The starting design is a 113-residue nanobody set against a GIY-YIG domain-containing protein from Fibrobacter, possibly a single domain of it.

Target: MNNNYYVYILTNKYKTVFYTGVTNDLYRRTLEHKMKVNDGFSEKYNADCLVYYELFFNITDAIKREERLKRWKRKWKMELIEKFNPQWKDLFEEIGDACSVAGMTV

Starting nanobody: QVQLQESGGGLVQPGGSLRLSCAASGTFRFKGLLGWYRQAPGKERELVASINRVGTAKYAESVEGRFTISRDNVKNTLYLQMNSLKPEDTAMYYCRDLIRNSWGQGTQVTVSS

Modelled complex:
């Protein structure tokens, strides 16, 4: 059983591309996006910086939110992100802080 | 190693209140998305409240209006204020960073008539 669903937004270095998705494993999904970019494939448009995430308790609400966000204008997405993450940090660092490749917290 | 220490549980009558606290040991700092889970006997753990990096809270429908999650970034502490408690709220309560894989020992809340 997994009660955690996340709508998330990735962007590239230049904030010219936004990718919106839904997942039940935010860390793994973001890592998957980063692995595609690190392969050097189409890197100039690949979005691998996690700049927004939003928790949902059920998948239906998460999917509805994702569909709405995908239709938003770029300006509206930027305003949403700036309110949530004004420094435009790659939030992957804060979601992965307790779990490393070499050591797992118990 | 990070240890999360929940406290504030206990035995309370229906309609009563409890305030749960969660502190982290060592150099761990709460970041990002935090929350409280509960597990009743024979049931799976369920998320009951979350609070994001900018202070926006979300609640499970079963506790909305009765529970309030909050965080104190200076004390590095997460709280759950539980009001109007019902027997159905009887459970072991756990705090955590919602994305991490580890669980603490929890604090028992028992609501009995």
């Amino acid at each position: 059983m997994n009660n955690n669903y996340y709508v998330y937004i990735l962007t590239n270095k230049y904030k010219t591309v936004f990718y919106t998705g839904v997942t039940n494993d935010l860390y793994r999904r973001t890592l998957e996006h980063k692995m595609k970019v690190n392969d050097g494939f189409s890197e100039k448009y690949n979005a691998d910086c996690l700049v927004y995430y939003e928790l949902f308790f059920n998948i239906t609400d998460a999917i509805k939110r994702e569909e709405r966000l995908k239709r938003w204008k770029r300006k509206w997405k930027m305003e949403l992100i700036e309110k949530f993450n004004p420094q435009w940090k790659d939030l992957f660092e804060e979601i992965g802080d307790a779990c490393s490749v070499a050591g797992m917290t118990v | 190693q990070v240890q999360l220490q929940e406290s504030g549980g206990g035995l309370v009558q229906p309609g009563g209140s409890l305030r749960l606290s969660c502190a982290a040991s060592g150099t761990f700092r709460f970041k990002g998305l935090l929350g409280w889970y509960r597990q009743a006997p024979g049931k799976e753990r369920e998320l009951v409240a979350s609070i994001n990096r900018v202070g926006t809270a979300k609640y499970a429908e079963s506790v909305e209006g009765r529970f309030t999650i909050s965080r104190d970034n200076v004390k590095n502490t997460l709280y759950l204020q539980m009001n109007s408690l019902k027997p159905e709220d009887t459970a072991m309560y756990y705090c955590r960073d919602l994305i991490r894989n580890s669980w603490g020992q929890g604090t028992q809340v028992t609501v009995s008539s």

Numbering is sequential along each chain, rather than by an antibody scheme. The nanobody's L33, L47, A60 and L98 cover a hydrophobic patch formed by target Y6, Y53, L55 and F57. CDR2 gathers around target F84, CDR3 meets target I95, and the nanobody's K31, R53, K58 and R100 pair with acidic side chains. All structures and changes in binding described here are computed, not measured.

The first variant combines R100→K and N101→S in CDR3. R100 forms a salt bridge with target D97 and packs against A98, while N101 has no stable partner. The modelled interface improves, and this becomes the working design. The nanobody shifts, K100 only grazes D97, S101 stays free, and K31 loses its contacts with target E94 and D97. These contacts do not explain the gain.

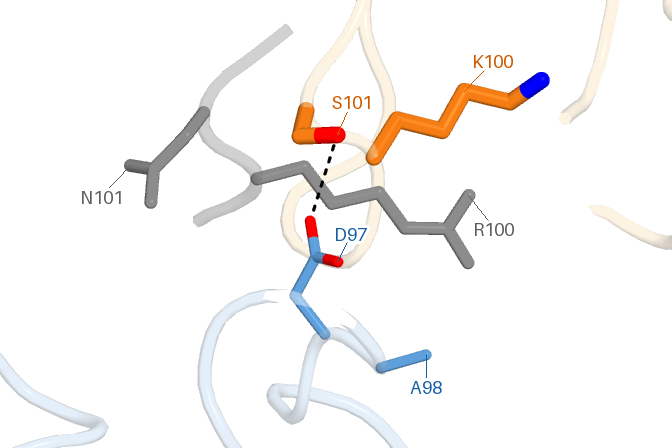
R100→K and N101→S near target D97 and A98, with old side chains in gray, new ones in orange and target residues in blue. Here and below, any dashes link polar atoms that lie close in one sampled model; the text counts only contacts that most of the models share.

R53→N comes with S101→T. In CDR2, R53 hydrogen-bonds to the backbone of target F84, lies against F84, L91 and E94, and forms a salt bridge with E94; S101 has no lasting contact. Predicted affinity is much lower. N53 keeps the F84 interactions but loses L91 and E94, while T101 finds no partner and K100 settles against target D97 and A98. Losing arginine's reach and charge is the likely cost.

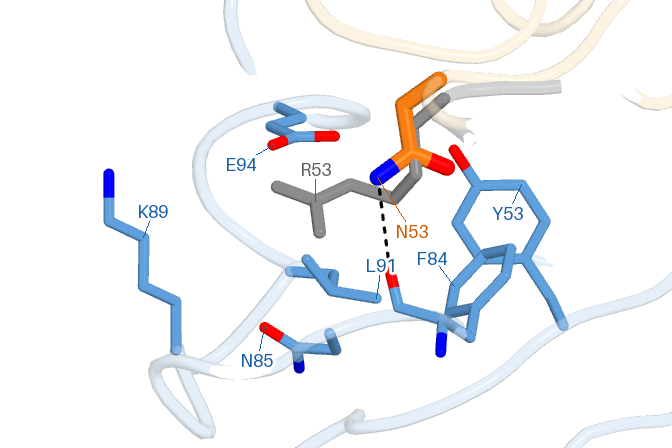
R53→N among target F84, L91 and E94.

Another variant pairs L33→E with R53→P. L33, in CDR1, rests on target Y6 and L55, and R53 spans target F84, L91 and E94. The modelled interface deteriorates sharply, and the nanobody can no longer be placed reliably. Either mutation could be responsible: glutamate brings a charge to a hydrophobic patch, and proline cannot form the salt bridge.

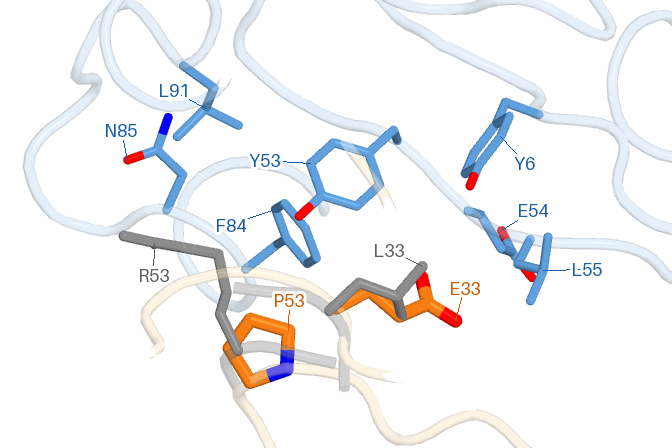
R53→P and L33→E with target Y6, L55, F84 and L91.

K58→I, L98→I and I99→S are made together. K58 forms a salt bridge with target E54 and a hydrogen bond to the L55 backbone; L98 touches target I95, and I99 touches E94 and I95. Predicted affinity is far lower, with no dependable binding position. Removing lysine's polar bonds and shrinking residue 99 are both plausible causes.

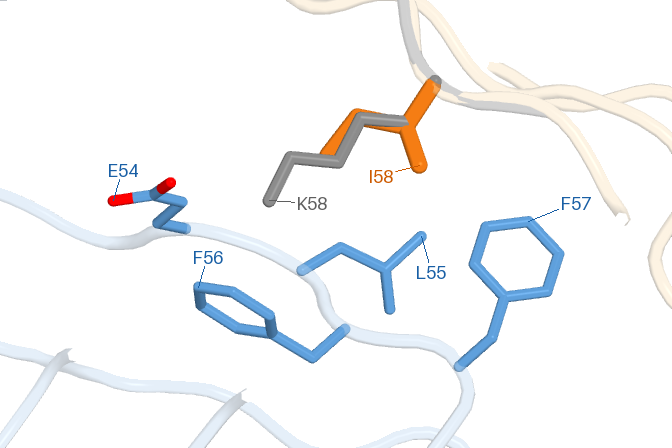
K58→I beside target E54, L55, F56 and F57, with the variant overlaid on the earlier design's pose.

S101→H alone replaces a serine that has no persistent contact. The modelled interface deteriorates. Histidine gains no partner either, so the contacts leave this result unexplained.

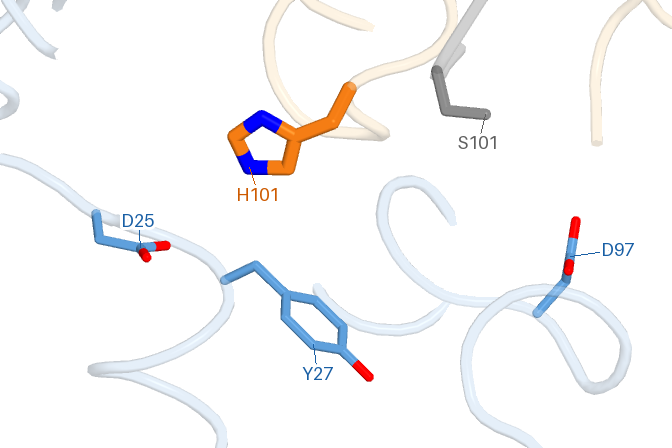
S101→H near target D25, Y27 and D97.

I99→R changes the CDR3 residue lying against target E94 and I95. Predicted affinity is higher, and the mutation joins the working design. R99 keeps both contacts and extends to target G96, while K31 returns to E94. The longer side chain probably helps by covering more surface, since it forms no salt bridge.

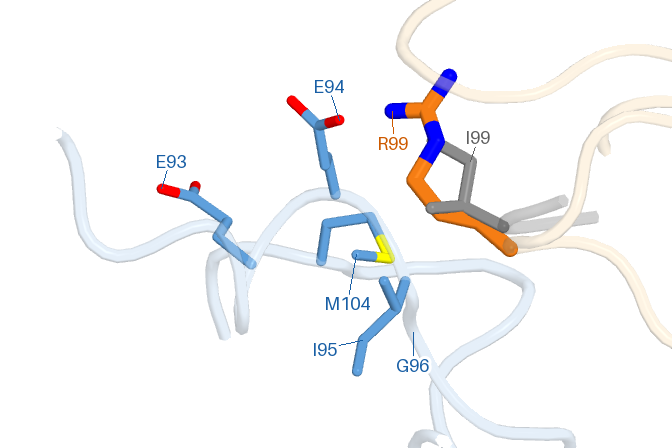
I99→R beside target E94, I95 and G96.

T56→I alters a CDR2 residue that stands clear of the target. Predicted affinity is essentially unchanged, and the working design keeps threonine. Isoleucine makes no stable contact either, which probably explains the indifference.

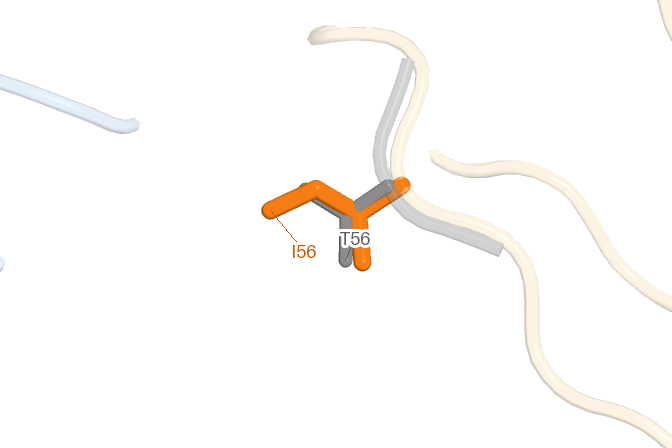
T56→I, with no target residue close enough to draw.

T56→I is then combined with L98→I and R99→L. T56 is free, L98 touches target I95, and R99 lies along target E94, I95 and G96. The modelled interface improves, and all three mutations are carried forward.

The nanobody shifts again. I98 now rests on target L55, and L99 nestles among target Y6, L26, Y53 and I95. K100 hydrogen-bonds to the target G96 backbone, and S101 makes a backbone hydrogen bond with D97. L47 takes up contact with target N4 as Y37 loses its bond there, and R53 stops packing on E94 but keeps the salt bridge. Burying leucine in a hydrophobic pocket is a plausible source of the gain, though it is not tested alone; I56 still has no partner.

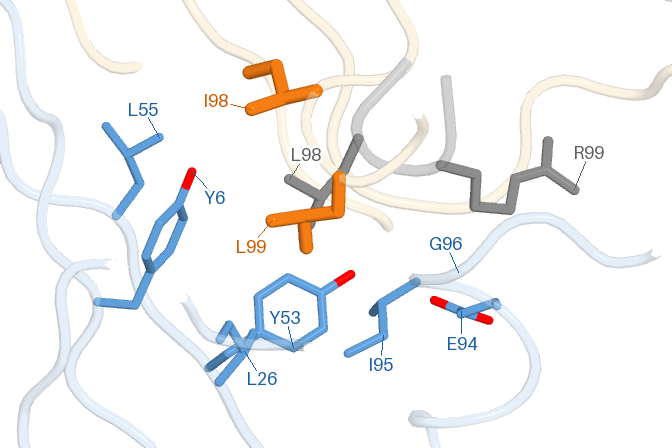
R99→L and L98→I among target Y6, L26, Y53, L55 and I95.

N52→S, V54→F and Y59→N all fall in CDR2. N52 and V54 press against target F84, and Y59 brushes target F57. Predicted affinity ends up much lower. S52 loses contact, F54 moves to target K83, N59 still only brushes F57, and R53 loses its hydrogen bond to the F84 backbone. The loop's fit around F84 seems sensitive to side-chain size.

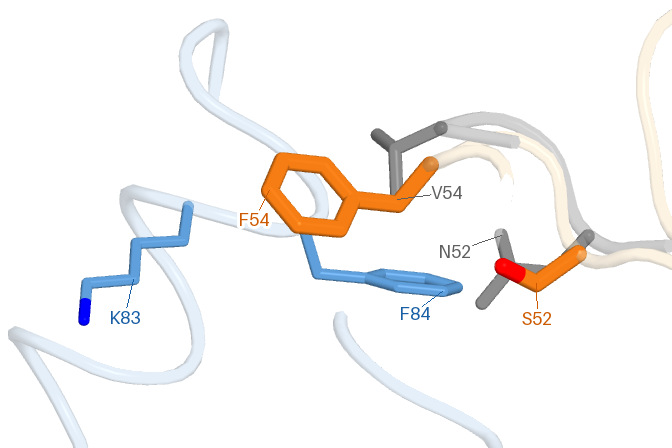
V54→F and N52→S beside target K83 and F84.

V54→P is paired with S101→A. V54 touches target F84, and S101 hydrogen-bonds to target D97, partly through backbone. The modelled interface deteriorates. P54 still meets F84, but A101 only skims target D97, A98 and S100, and K100 loses its bond to G96. The missing hydroxyl may loosen CDR3, although proline could also contribute.

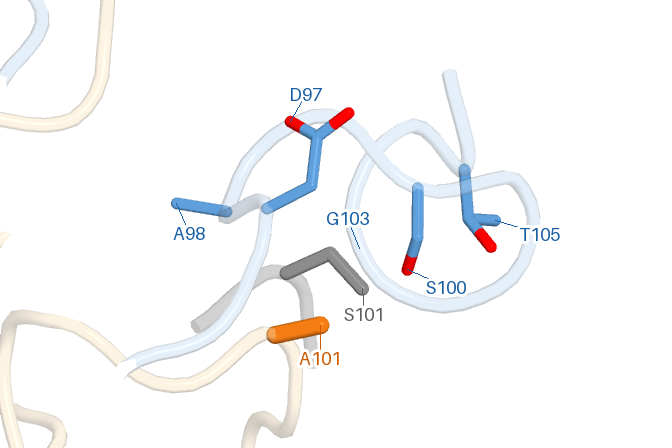
S101→A near target D97, A98 and S100.

K100→R and S101→N restore the starting residues at positions now hydrogen-bonded to target G96 and D97. Predicted affinity is lower. R100 merely grazes target E94 and A98, N101 has no stable partner, and Y37 replaces L47 at target N4. The lysine and serine pair appears better suited to bonding with this target loop.

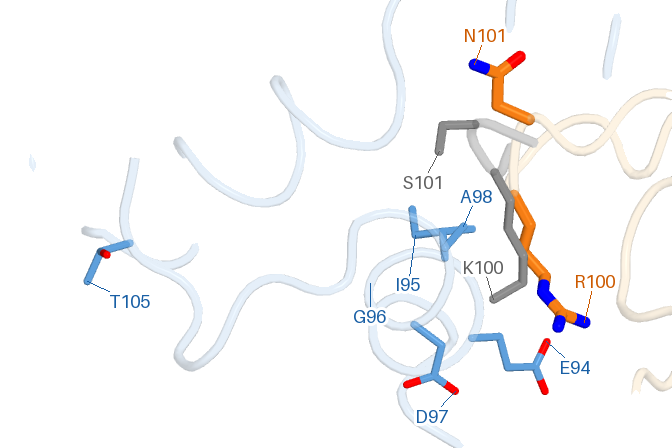
K100→R and S101→N by target E94, G96, D97 and A98.

The next variant carries R53→Y and Y59→L. R53 engages target F84, L91 and E94, whereas Y59 scarcely reaches F57. The modelled interface deteriorates severely, leaving the binding position uncertain. Tyrosine cannot supply the charge that pairs with E94, making position 53 the likelier cause.

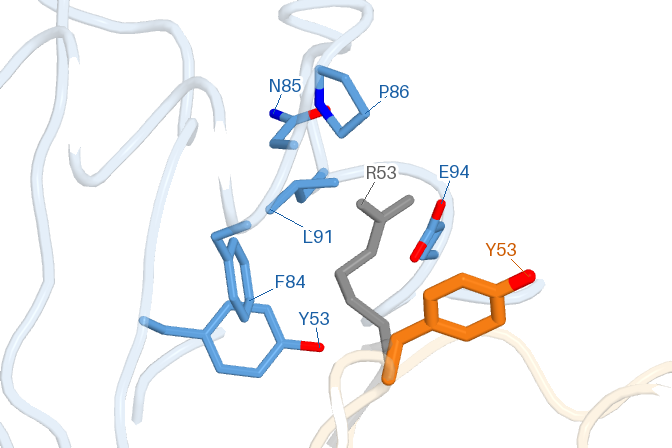
R53→Y among target F84, L91 and E94.

K31→R, K58→R and Y59→S are introduced together. K31 and Y59 lightly touch target E94 and F57 respectively, and K58 bonds to target E54 and the L55 backbone. The result is lower predicted affinity. Yet R31 packs against E94, R58 keeps lysine's bonds while resting on target E54, F56 and F57, and L33 gains target Y6. S59 remains marginal. The added contacts do not account for the decline.

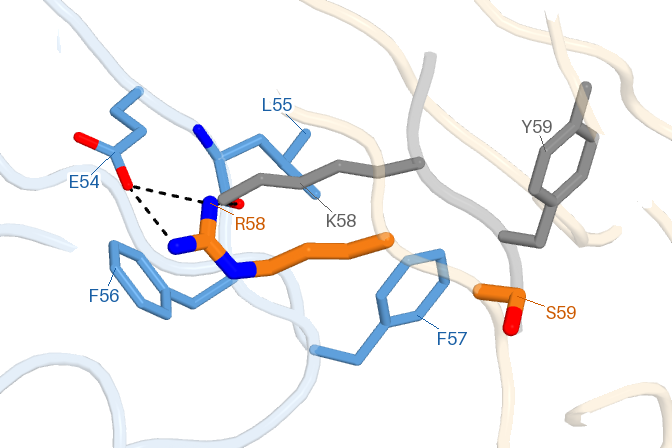
K58→R and Y59→S alongside target E54, L55, F56 and F57.

G32→I accompanies I98→V and L99→M. G32 skims target Y53 and E94, I98 rests on L55, and L99 occupies the target pocket of Y6, L26, Y53 and I95. The modelled interface deteriorates markedly. I32 presses into target Y53, F84 and L91, while R53 loses its F84 packing and E94 salt bridge. V98 only brushes Y6 and L55, and M99 misses L26. Crowding at position 32 and a looser CDR3 fit may both contribute.

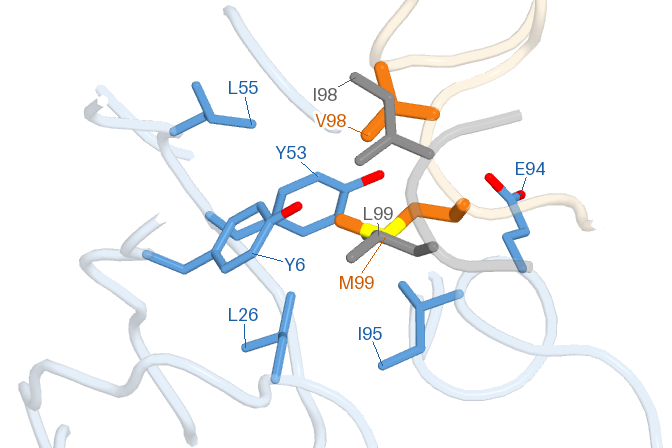
L99→M and I98→V among target Y6, L26, Y53, L55 and I95.

L99→I and S101→N change the pocket residue and the serine bonded to target D97. Predicted affinity is far lower. I99 retains target Y53 and I95 but loses Y6 and L26. N101 has no steady partner, K100 lets go of target G96, and L47 leaves N4. Isoleucine branches closer to the backbone and probably reaches less deeply, though the lost hydrogen bonds may matter too.

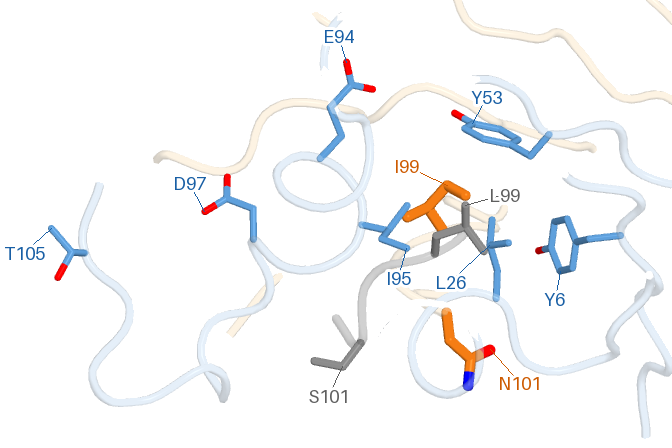
L99→I and S101→N with target Y6, L26, Y53, I95 and D97.

L33→R alone replaces the leucine lying on target Y53 and L55. The modelled interface deteriorates greatly, and no reliable placement emerges. A long, charged side chain probably cannot be accommodated on this hydrophobic patch, consistent with the earlier variant containing glutamate here.

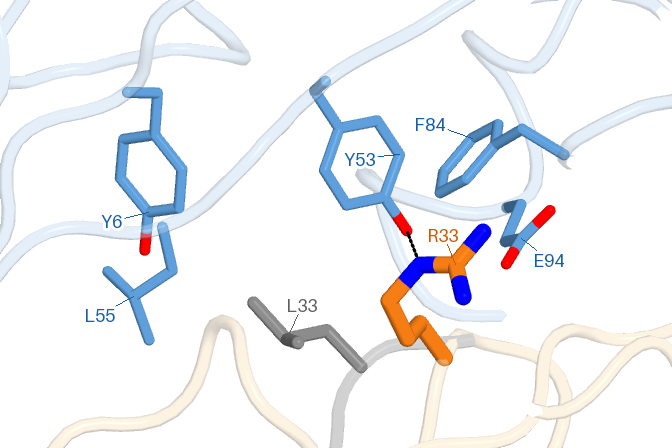
L33→R facing target Y6, Y53 and L55.

The best design overall is the working design, carrying T56→I, L98→I, I99→L, R100→K and N101→S. Its predicted affinity is much higher than the starting nanobody's, and its interface is modelled with confidence.

Final nanobody: QVQLQESGGGLVQPGGSLRLSCAASGTFRFKGLLGWYRQAPGKERELVASINRVGIAKYAESVEGRFTISRDNVKNTLYLQMNSLKPEDTAMYYCRDILKSSWGQGTQVTVSS

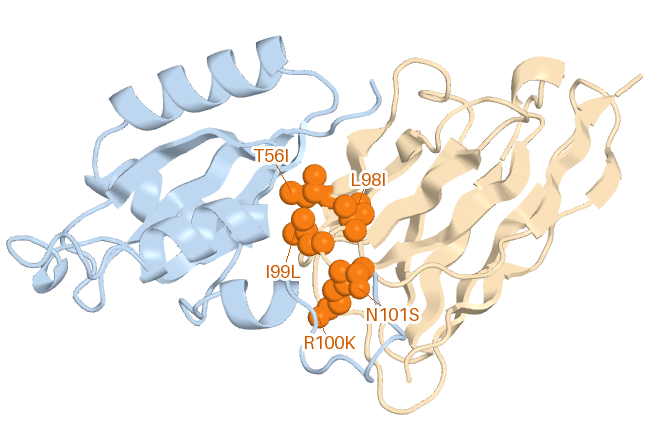
The whole final complex, with the target in pale blue, the nanobody in pale orange and side chains that differ from the start as orange spheres.

Against this target, the predictions favor a hydrophobic center bordered by polar bonds. The nanobody's L33, L47, A60 and I98 cover target Y53, L55 and F57, and L99 reaches into the pocket of target Y6, L26, Y53 and I95. Around target F84, they favor compact N52 and V54 flanking R53, whose length and charge suit L91 and E94. K58 pairs with target E54, and K100 and S101 hydrogen-bond to target G96 and D97. Position 56 makes little difference when changed alone.

The predictions argue against charge at nanobody position 33 and histidine at 101. From combined mutations, where blame is less certain, they also disfavor replacing R53 or K58, adding bulk at 32 or 54, and giving up leucine at 99 or serine at 101.